The target was a bacterial N-acetyltransferase domain-containing protein.

Target sequence: MEHAIAHQTDKSRYVLTVDGTEAGACYYVDAGDTREFNHTVIKDAFRGQGLSAPLIKAALDDARGVGKQVIASCSAVAHFIEKNPEYRDLLRPEGI

Starting minibinder: SREAELRKALDKIMPTIKNKDKAYPIVRRRLLEEYGIDIHADIENHEIFLELYKKYRKKYFGQ

All structures and changes in binding described here came from computer prediction rather than laboratory measurement.

The first mutant put alanine in place of the binder's Pro25, which grazed the target's Glu36 and Ser73, and aspartate in place of Glu47, which formed a salt bridge with target Arg13 and both packed against and hydrogen-bonded to Tyr27. Predicted binding was weaker, so the starting design remained the template, the best design so far and the basis for further swaps. Ala25 made no lasting contact, Asp47 only brushed Tyr27, and binder Ile43 and Leu50 lost their packing. Aspartate, one carbon shorter than glutamate, may have lacked the necessary reach.

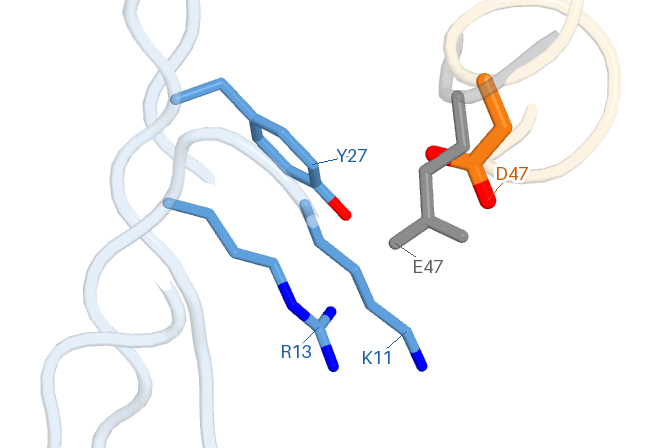
Aspartate in place of Glu47 near target Lys11, Arg13 and Tyr27, with the old side chain gray, the new one orange and target residues blue. Only one of the repeated predictions is pictured each time, with dashes for its possible hydrogen bonds; the text follows the consensus of the predictions, so the two can differ.

Next came tryptophan in place of binder Tyr24, which rested against target Asn38, and glycine in place of Leu50, which lay on target Tyr27. The modelled interaction got much weaker, and no reliable pose emerged. Glycine removes a packing side chain and tends to destabilize helices, while tryptophan adds bulk; either could have been responsible.

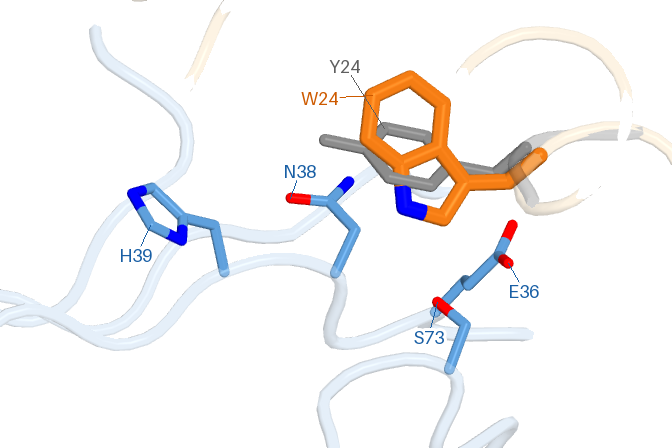
Tryptophan in place of Tyr24, overlaid on the template's pose near target Asn38 and His39.

Alanine in place of the lightly touching Pro25 returned, now with valine in place of Leu50, a binder partner of target Tyr27. This mutant was predicted to bind far worse. Ala25 again had no stable contact, and Val50 merely skimmed target Tyr28 and Val29, perhaps too short to cover the Tyr27 ring.

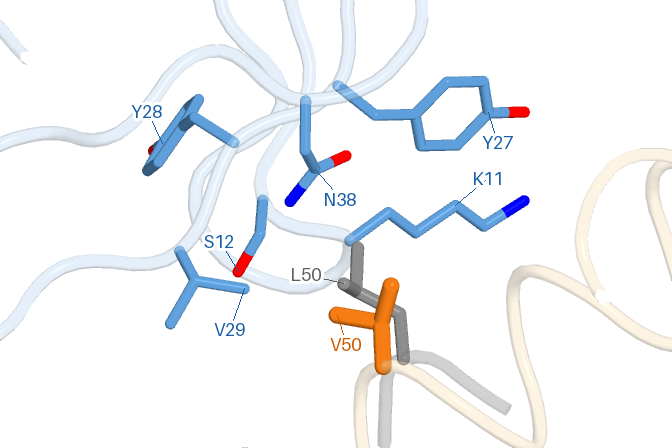
Valine in place of Leu50, with target Tyr27, Tyr28 and Val29.

The binder's Asp21, in a loop, packed against target Ile71 and Arg92 and formed a salt bridge with that arginine. Glutamine in place of Asp21 was paired with threonine in place of Tyr24, the neighbor of target Asn38. The predicted effect was strongly negative. With the binder's placement uncertain, the loss of a charge could not be separated from the loss of a ring.

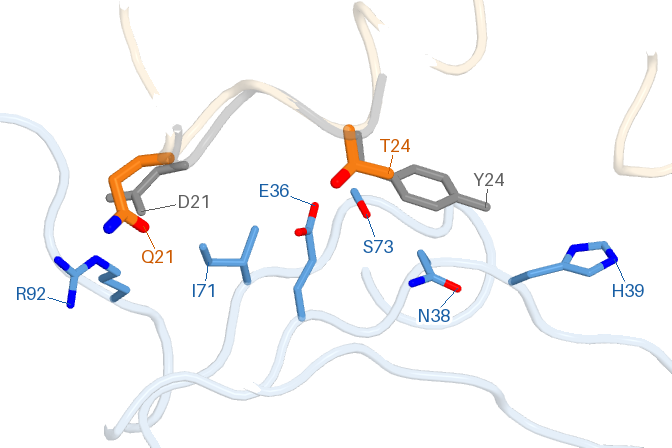
Glutamine and threonine in place of Asp21 and Tyr24, overlaid on the template's pose near target Asn38, Ile71 and Arg92.

Another mutant carried arginine in place of binder Lys22, which formed a salt bridge with target Glu94, and aspartate in place of His40, which leaned on target His39. Predicted binding was sharply reduced, leaving no trustworthy arrangement of the complex. Arginine kept the positive charge, but aspartate offered less surface than histidine, a possible cause.

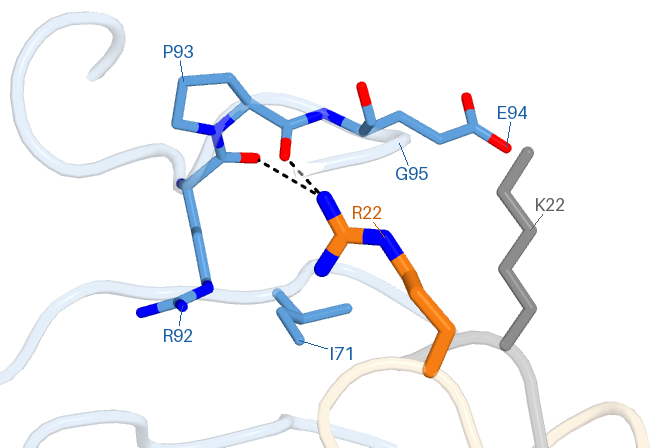
Arginine in place of Lys22, with target Arg92 and Glu94.

Arginine in place of Lys22, the partner of target Glu94, was then combined with glutamate in place of binder Tyr53, which covered target Val29. Again the modelled interaction got far weaker and the pose was unresolved. A carboxylate suits a nonpolar valine poorly, though the arginine shared with the previous mutant was also suspect.

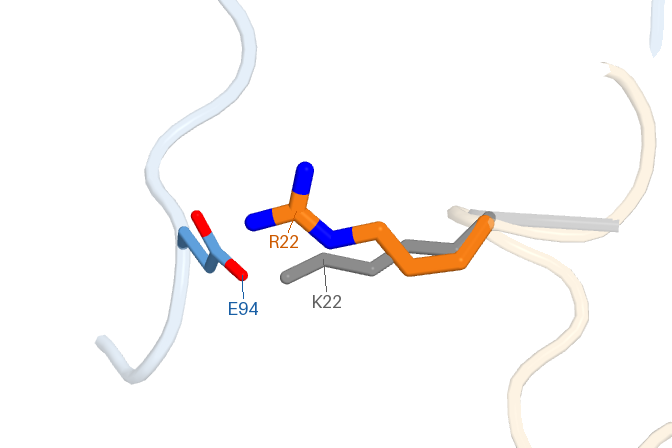
Arginine in place of Lys22, overlaid on the template's pose beside target Glu94.

Isoleucine in place of binder Tyr24, which contacted target Asn38, came with methionine in place of Glu51, which lay just within reach of target Asp10. Predicted binding was much weaker, with no dependable pose. Since Glu51 had contributed little contact, losing the tyrosine seemed the likelier cause.

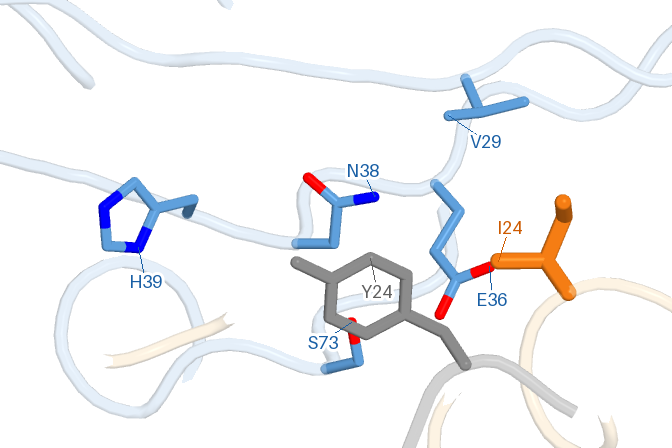
Isoleucine in place of Tyr24, with target Glu36, Asn38 and His39.

The following mutant had serine in place of binder Asp21, which met target Ile71 and Arg92, and asparagine in place of Leu50, which packed against target Tyr27. It was predicted to bind worse. Ser21 only grazed Ile71. Asn50 left Tyr27 and hydrogen-bonded to target Asn38 and the Tyr28 backbone, while binder Tyr24 gained a hydrogen bond to the Asn38 backbone. These bonds apparently did not repay the lost packing and salt bridge.

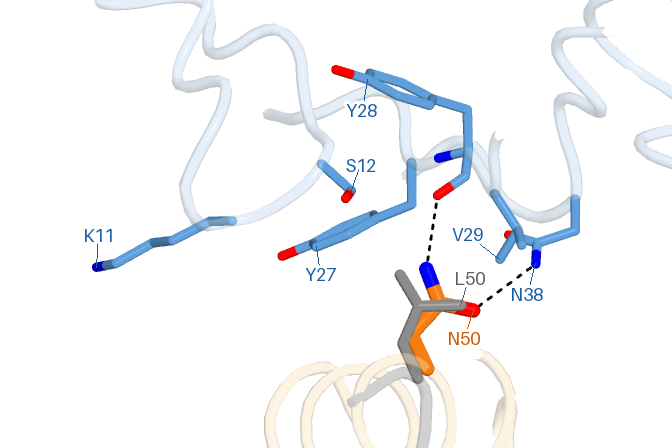
Asparagine in place of Leu50, with target Tyr27, Tyr28 and Asn38.

In the binder's third helix, His46 packed against target Tyr27 and His39 and hydrogen-bonded to Asn38, while Lys54 hydrogen-bonded to target Ser12 and touched Val29. With alanine in place of His46 and arginine in place of Lys54, predicted binding was greatly reduced. Ala46 scarcely reached His39, and Arg54 kept the Ser12 bond but left Val29. Removing the well-connected histidine ring probably cost more.

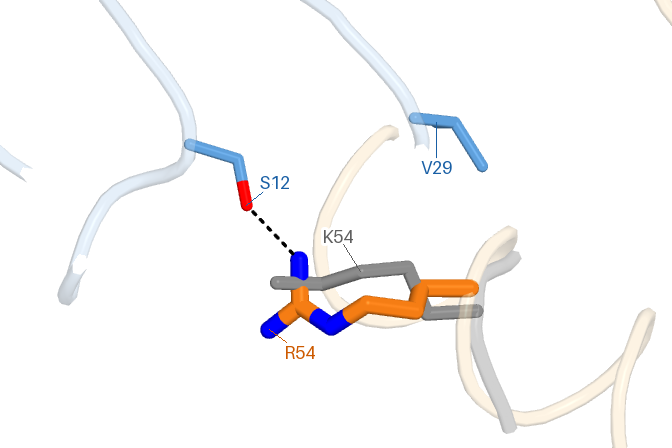
Arginine in place of Lys54, with target Ser12 and Val29.

Glutamine was then tried both in place of binder Asp21, beside target Ile71 and Arg92, and in place of Tyr24, beside target Asn38. The predicted effect was large and negative, and the binder found no convincing position. A flexible amide may have been a poor substitute for tyrosine's flat ring.

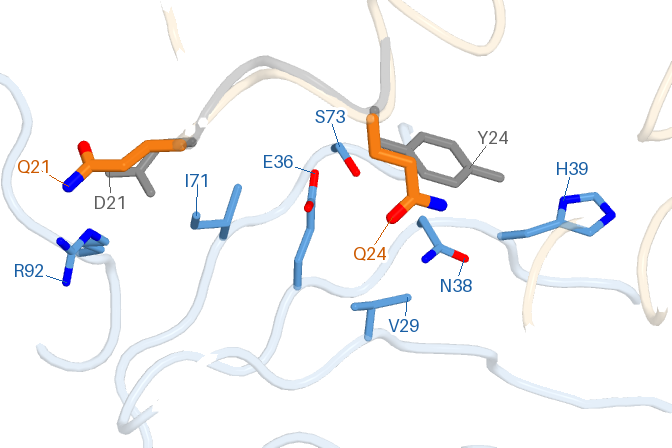
Glutamines in place of Asp21 and Tyr24, overlaid on the template's pose near target Asn38, Ile71 and Arg92.

Proline in place of binder Tyr24 altered the contact with target Asn38, and threonine in place of Glu47 altered those with target Arg13 and Tyr27. This mutant was predicted to bind much worse and had no reliable pose. Proline can distort a helix, and threonine cannot form a salt bridge, so both swaps were plausible causes.

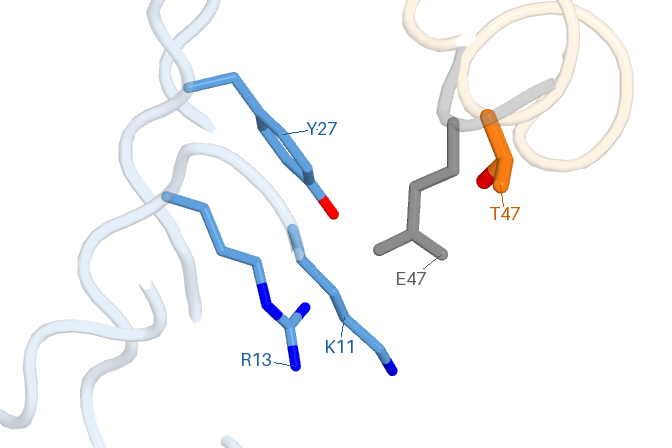
Threonine in place of Glu47, overlaid on the template's pose near target Arg13 and Tyr27.

Adjacent binder residues changed next: glutamate in place of Asp21 and asparagine in place of Lys22, which had formed salt bridges with target Arg92 and Glu94, respectively. The modelled interaction got far weaker. No pose could be trusted, although losing the lysine's charge or reshaping the loop might explain the drop.

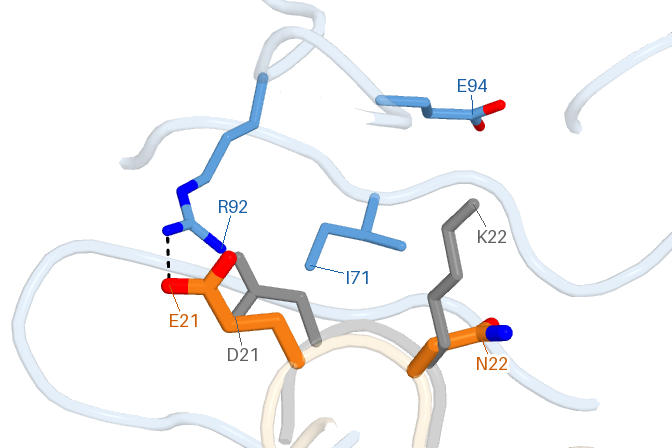
Glutamate and asparagine in place of Asp21 and Lys22, with target Ile71, Arg92 and Glu94.

Phenylalanine in place of binder Tyr24, next to target Asn38, accompanied arginine in place of Ile43, which packed against target Val41. Predicted binding was much weaker, and the pose was again uncertain. Phenylalanine lacks only tyrosine's hydroxyl, so that group may have mattered, but the arginine could also have contributed.

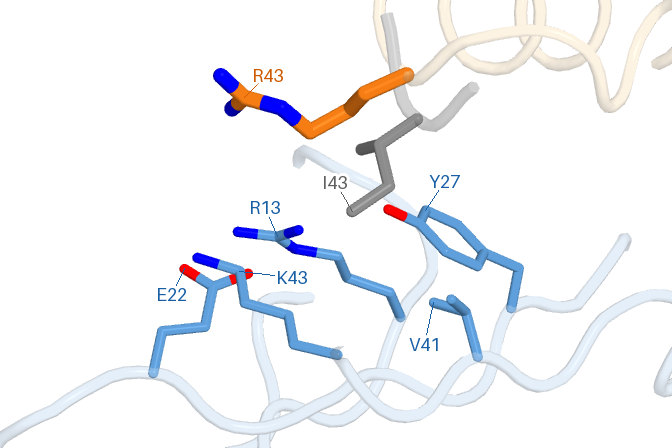
Arginine in place of Ile43, with target Arg13, Glu22, Val41 and Lys43.

The next swaps were leucine in place of binder Asp21, which contacted target Ile71 and Arg92, and histidine in place of Leu50, on target Tyr27. Predicted binding was improved, and this mutant became the template. Leu21 packed against both partners without the salt bridge. His50 stayed on Tyr27 and added hydrogen bonds to the backbone of target Lys11 and Ser12. Elsewhere, binder Lys54 traded its Val29 contact for a hydrogen bond to the target's Asp10 backbone, and His46 lost its bond to target Asn38. Histidine's ability to pack and hydrogen-bond at once probably helped, though leucine may have too.

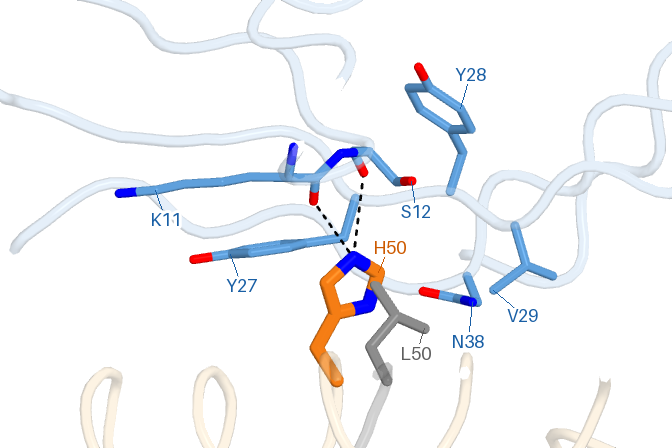
Histidine in place of Leu50, with target Lys11, Ser12 and Tyr27.

On this template, arginine went in place of both binder Leu21, against target Ile71 and Arg92, and binder Ile43, against target Val41 and Lys43. Predicted binding was essentially unchanged, and the template stayed. Arg21 packed against Ile71, formed a salt bridge with target Glu94 and hydrogen-bonded to the backbone of Arg92 and Pro93. Arg43 paired with target Glu22 but sat near the positive Arg13 and Lys43, so gains and penalties may have cancelled. Its tolerance here cast more suspicion on the earlier phenylalanine swap.

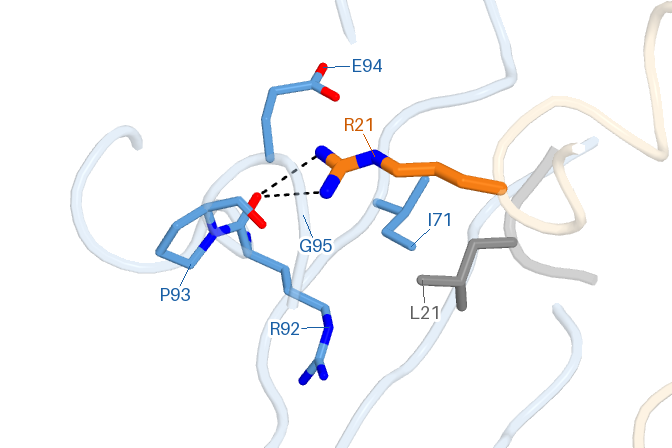
Arginine in place of Leu21, with target Ile71, Arg92, Pro93 and Glu94.

Proline in place of binder Leu21, which lay on target Ile71 and Arg92, was joined by glutamine in place of His50, which engaged target Lys11, Ser12 and Tyr27. The modelled interaction got much weaker. Pro21 made only glancing contact. Gln50 kept Tyr27 but, like asparagine earlier, hydrogen-bonded to target Asn38 and the Tyr28 backbone, suggesting that the choice of hydrogen-bond partners mattered.

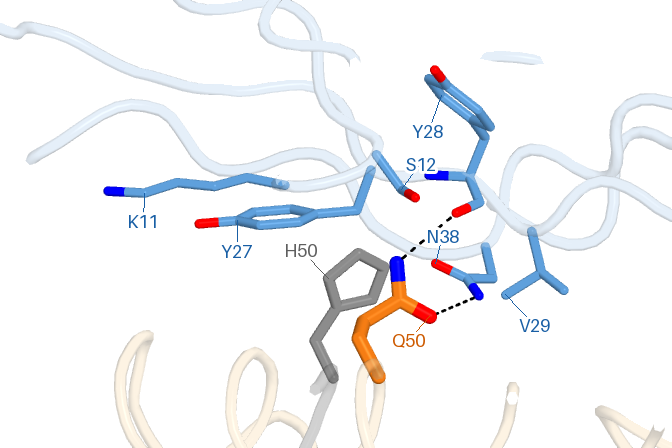
Glutamine in place of His50, with target Ser12, Tyr27, Tyr28 and Asn38.

Glutamate was introduced in place of binder His40, which packed against and hydrogen-bonded to target His39, and in place of binder Ile43, which touched target Val41 and Lys43. The predicted effect was about neutral, and neither swap was kept. Glu40 still rested on His39 and Glu43 on Val41, so glutamate's carbon chain may have supplied enough packing.

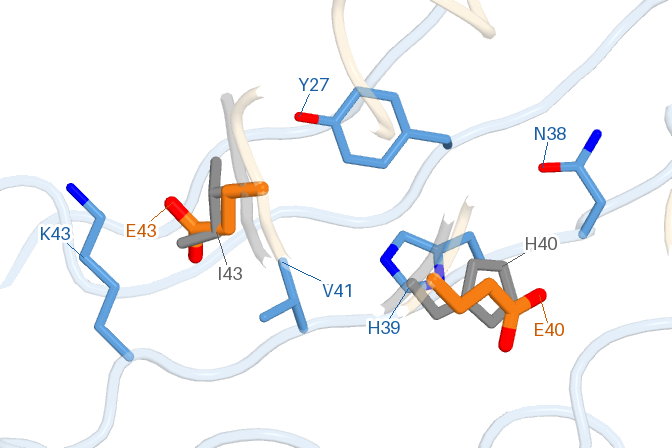
Glutamates in place of His40 and Ile43, with target His39, Val41 and Lys43.

A further mutant had serine in place of binder Leu21, beside target Ile71 and Arg92, and valine in place of Tyr53, over target Val29. It was predicted to bind far worse, without a credible pose. Both side chains shrank, probably giving up packing surface.

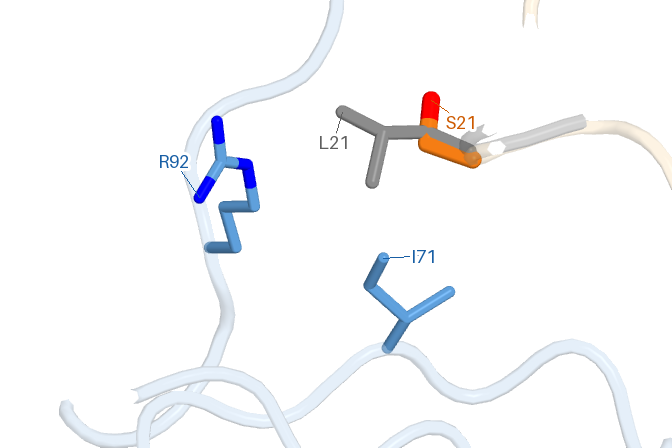
Serine in place of Leu21, overlaid on the template's pose near target Ile71 and Arg92.

Tyrosine in place of binder Leu21, which packed against target Ile71 and Arg92, came with lysine in place of Asn45, which had no lasting target contact. Predicted binding was stronger, and both swaps were kept. Tyr21 retained those partners and also reached target Thr34, while Lys45 stayed clear of the target. The broader ring was the likelier contributor, although an indirect effect of lysine could not be excluded.

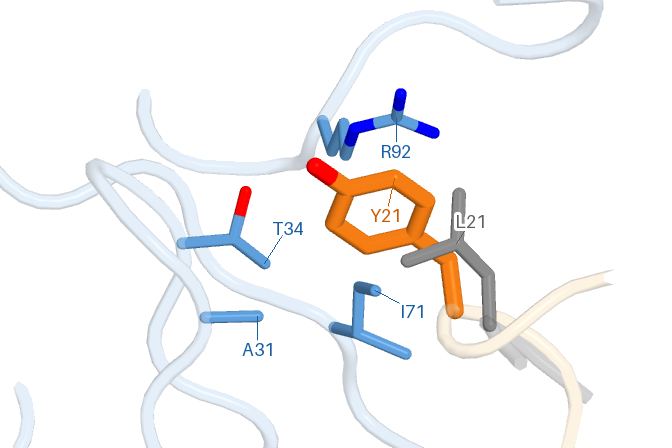
Tyrosine in place of Leu21, with target Thr34, Ile71 and Arg92.

That mutant was the best overall, with a confidently modelled interface and far stronger predicted binding than the start. It carried tyrosine in place of Asp21, lysine in place of Asn45 and histidine in place of Leu50.

Final minibinder: SREAELRKALDKIMPTIKNKYKAYPIVRRRLLEEYGIDIHADIEKHEIFHELYKKYRKKYFGQ

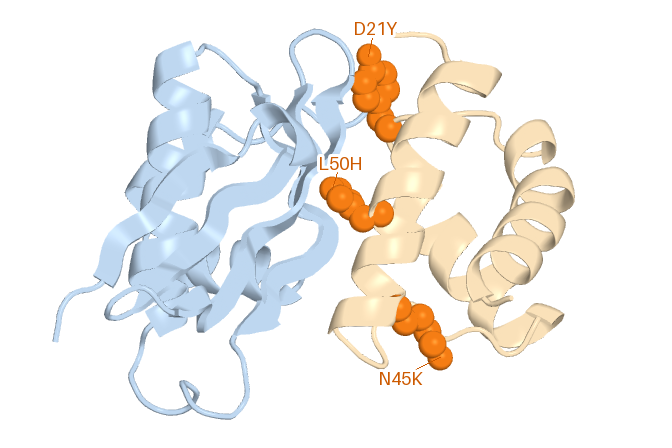
The final complex, with the target pale blue, the binder pale orange and side chains that differ from the start as orange spheres.

The predictions favored a binder whose third helix surrounded target Tyr27: His46 packing there and on His39, Glu47 reaching Arg13, and His50 combining ring packing with hydrogen bonds to the Lys11 and Ser12 backbone. Farther along, binder Tyr53 and Arg57 covered target Val29, and Lys54 bonded to the Asp10 backbone. At binder position 21, they favored a large packing side chain, best of all tyrosine, against target Thr34, Ile71 and Arg92; the original salt bridge was dispensable. Binder positions 40 and 43 tolerated some long, charged residues.

Because swaps always came in pairs, the warnings applied to combinations. The predictions disfavored mutants that replaced binder Tyr24, Lys22 or Tyr53, shortened His46 or Glu47, put serine or proline at position 21, or put a small or amide side chain at position 50.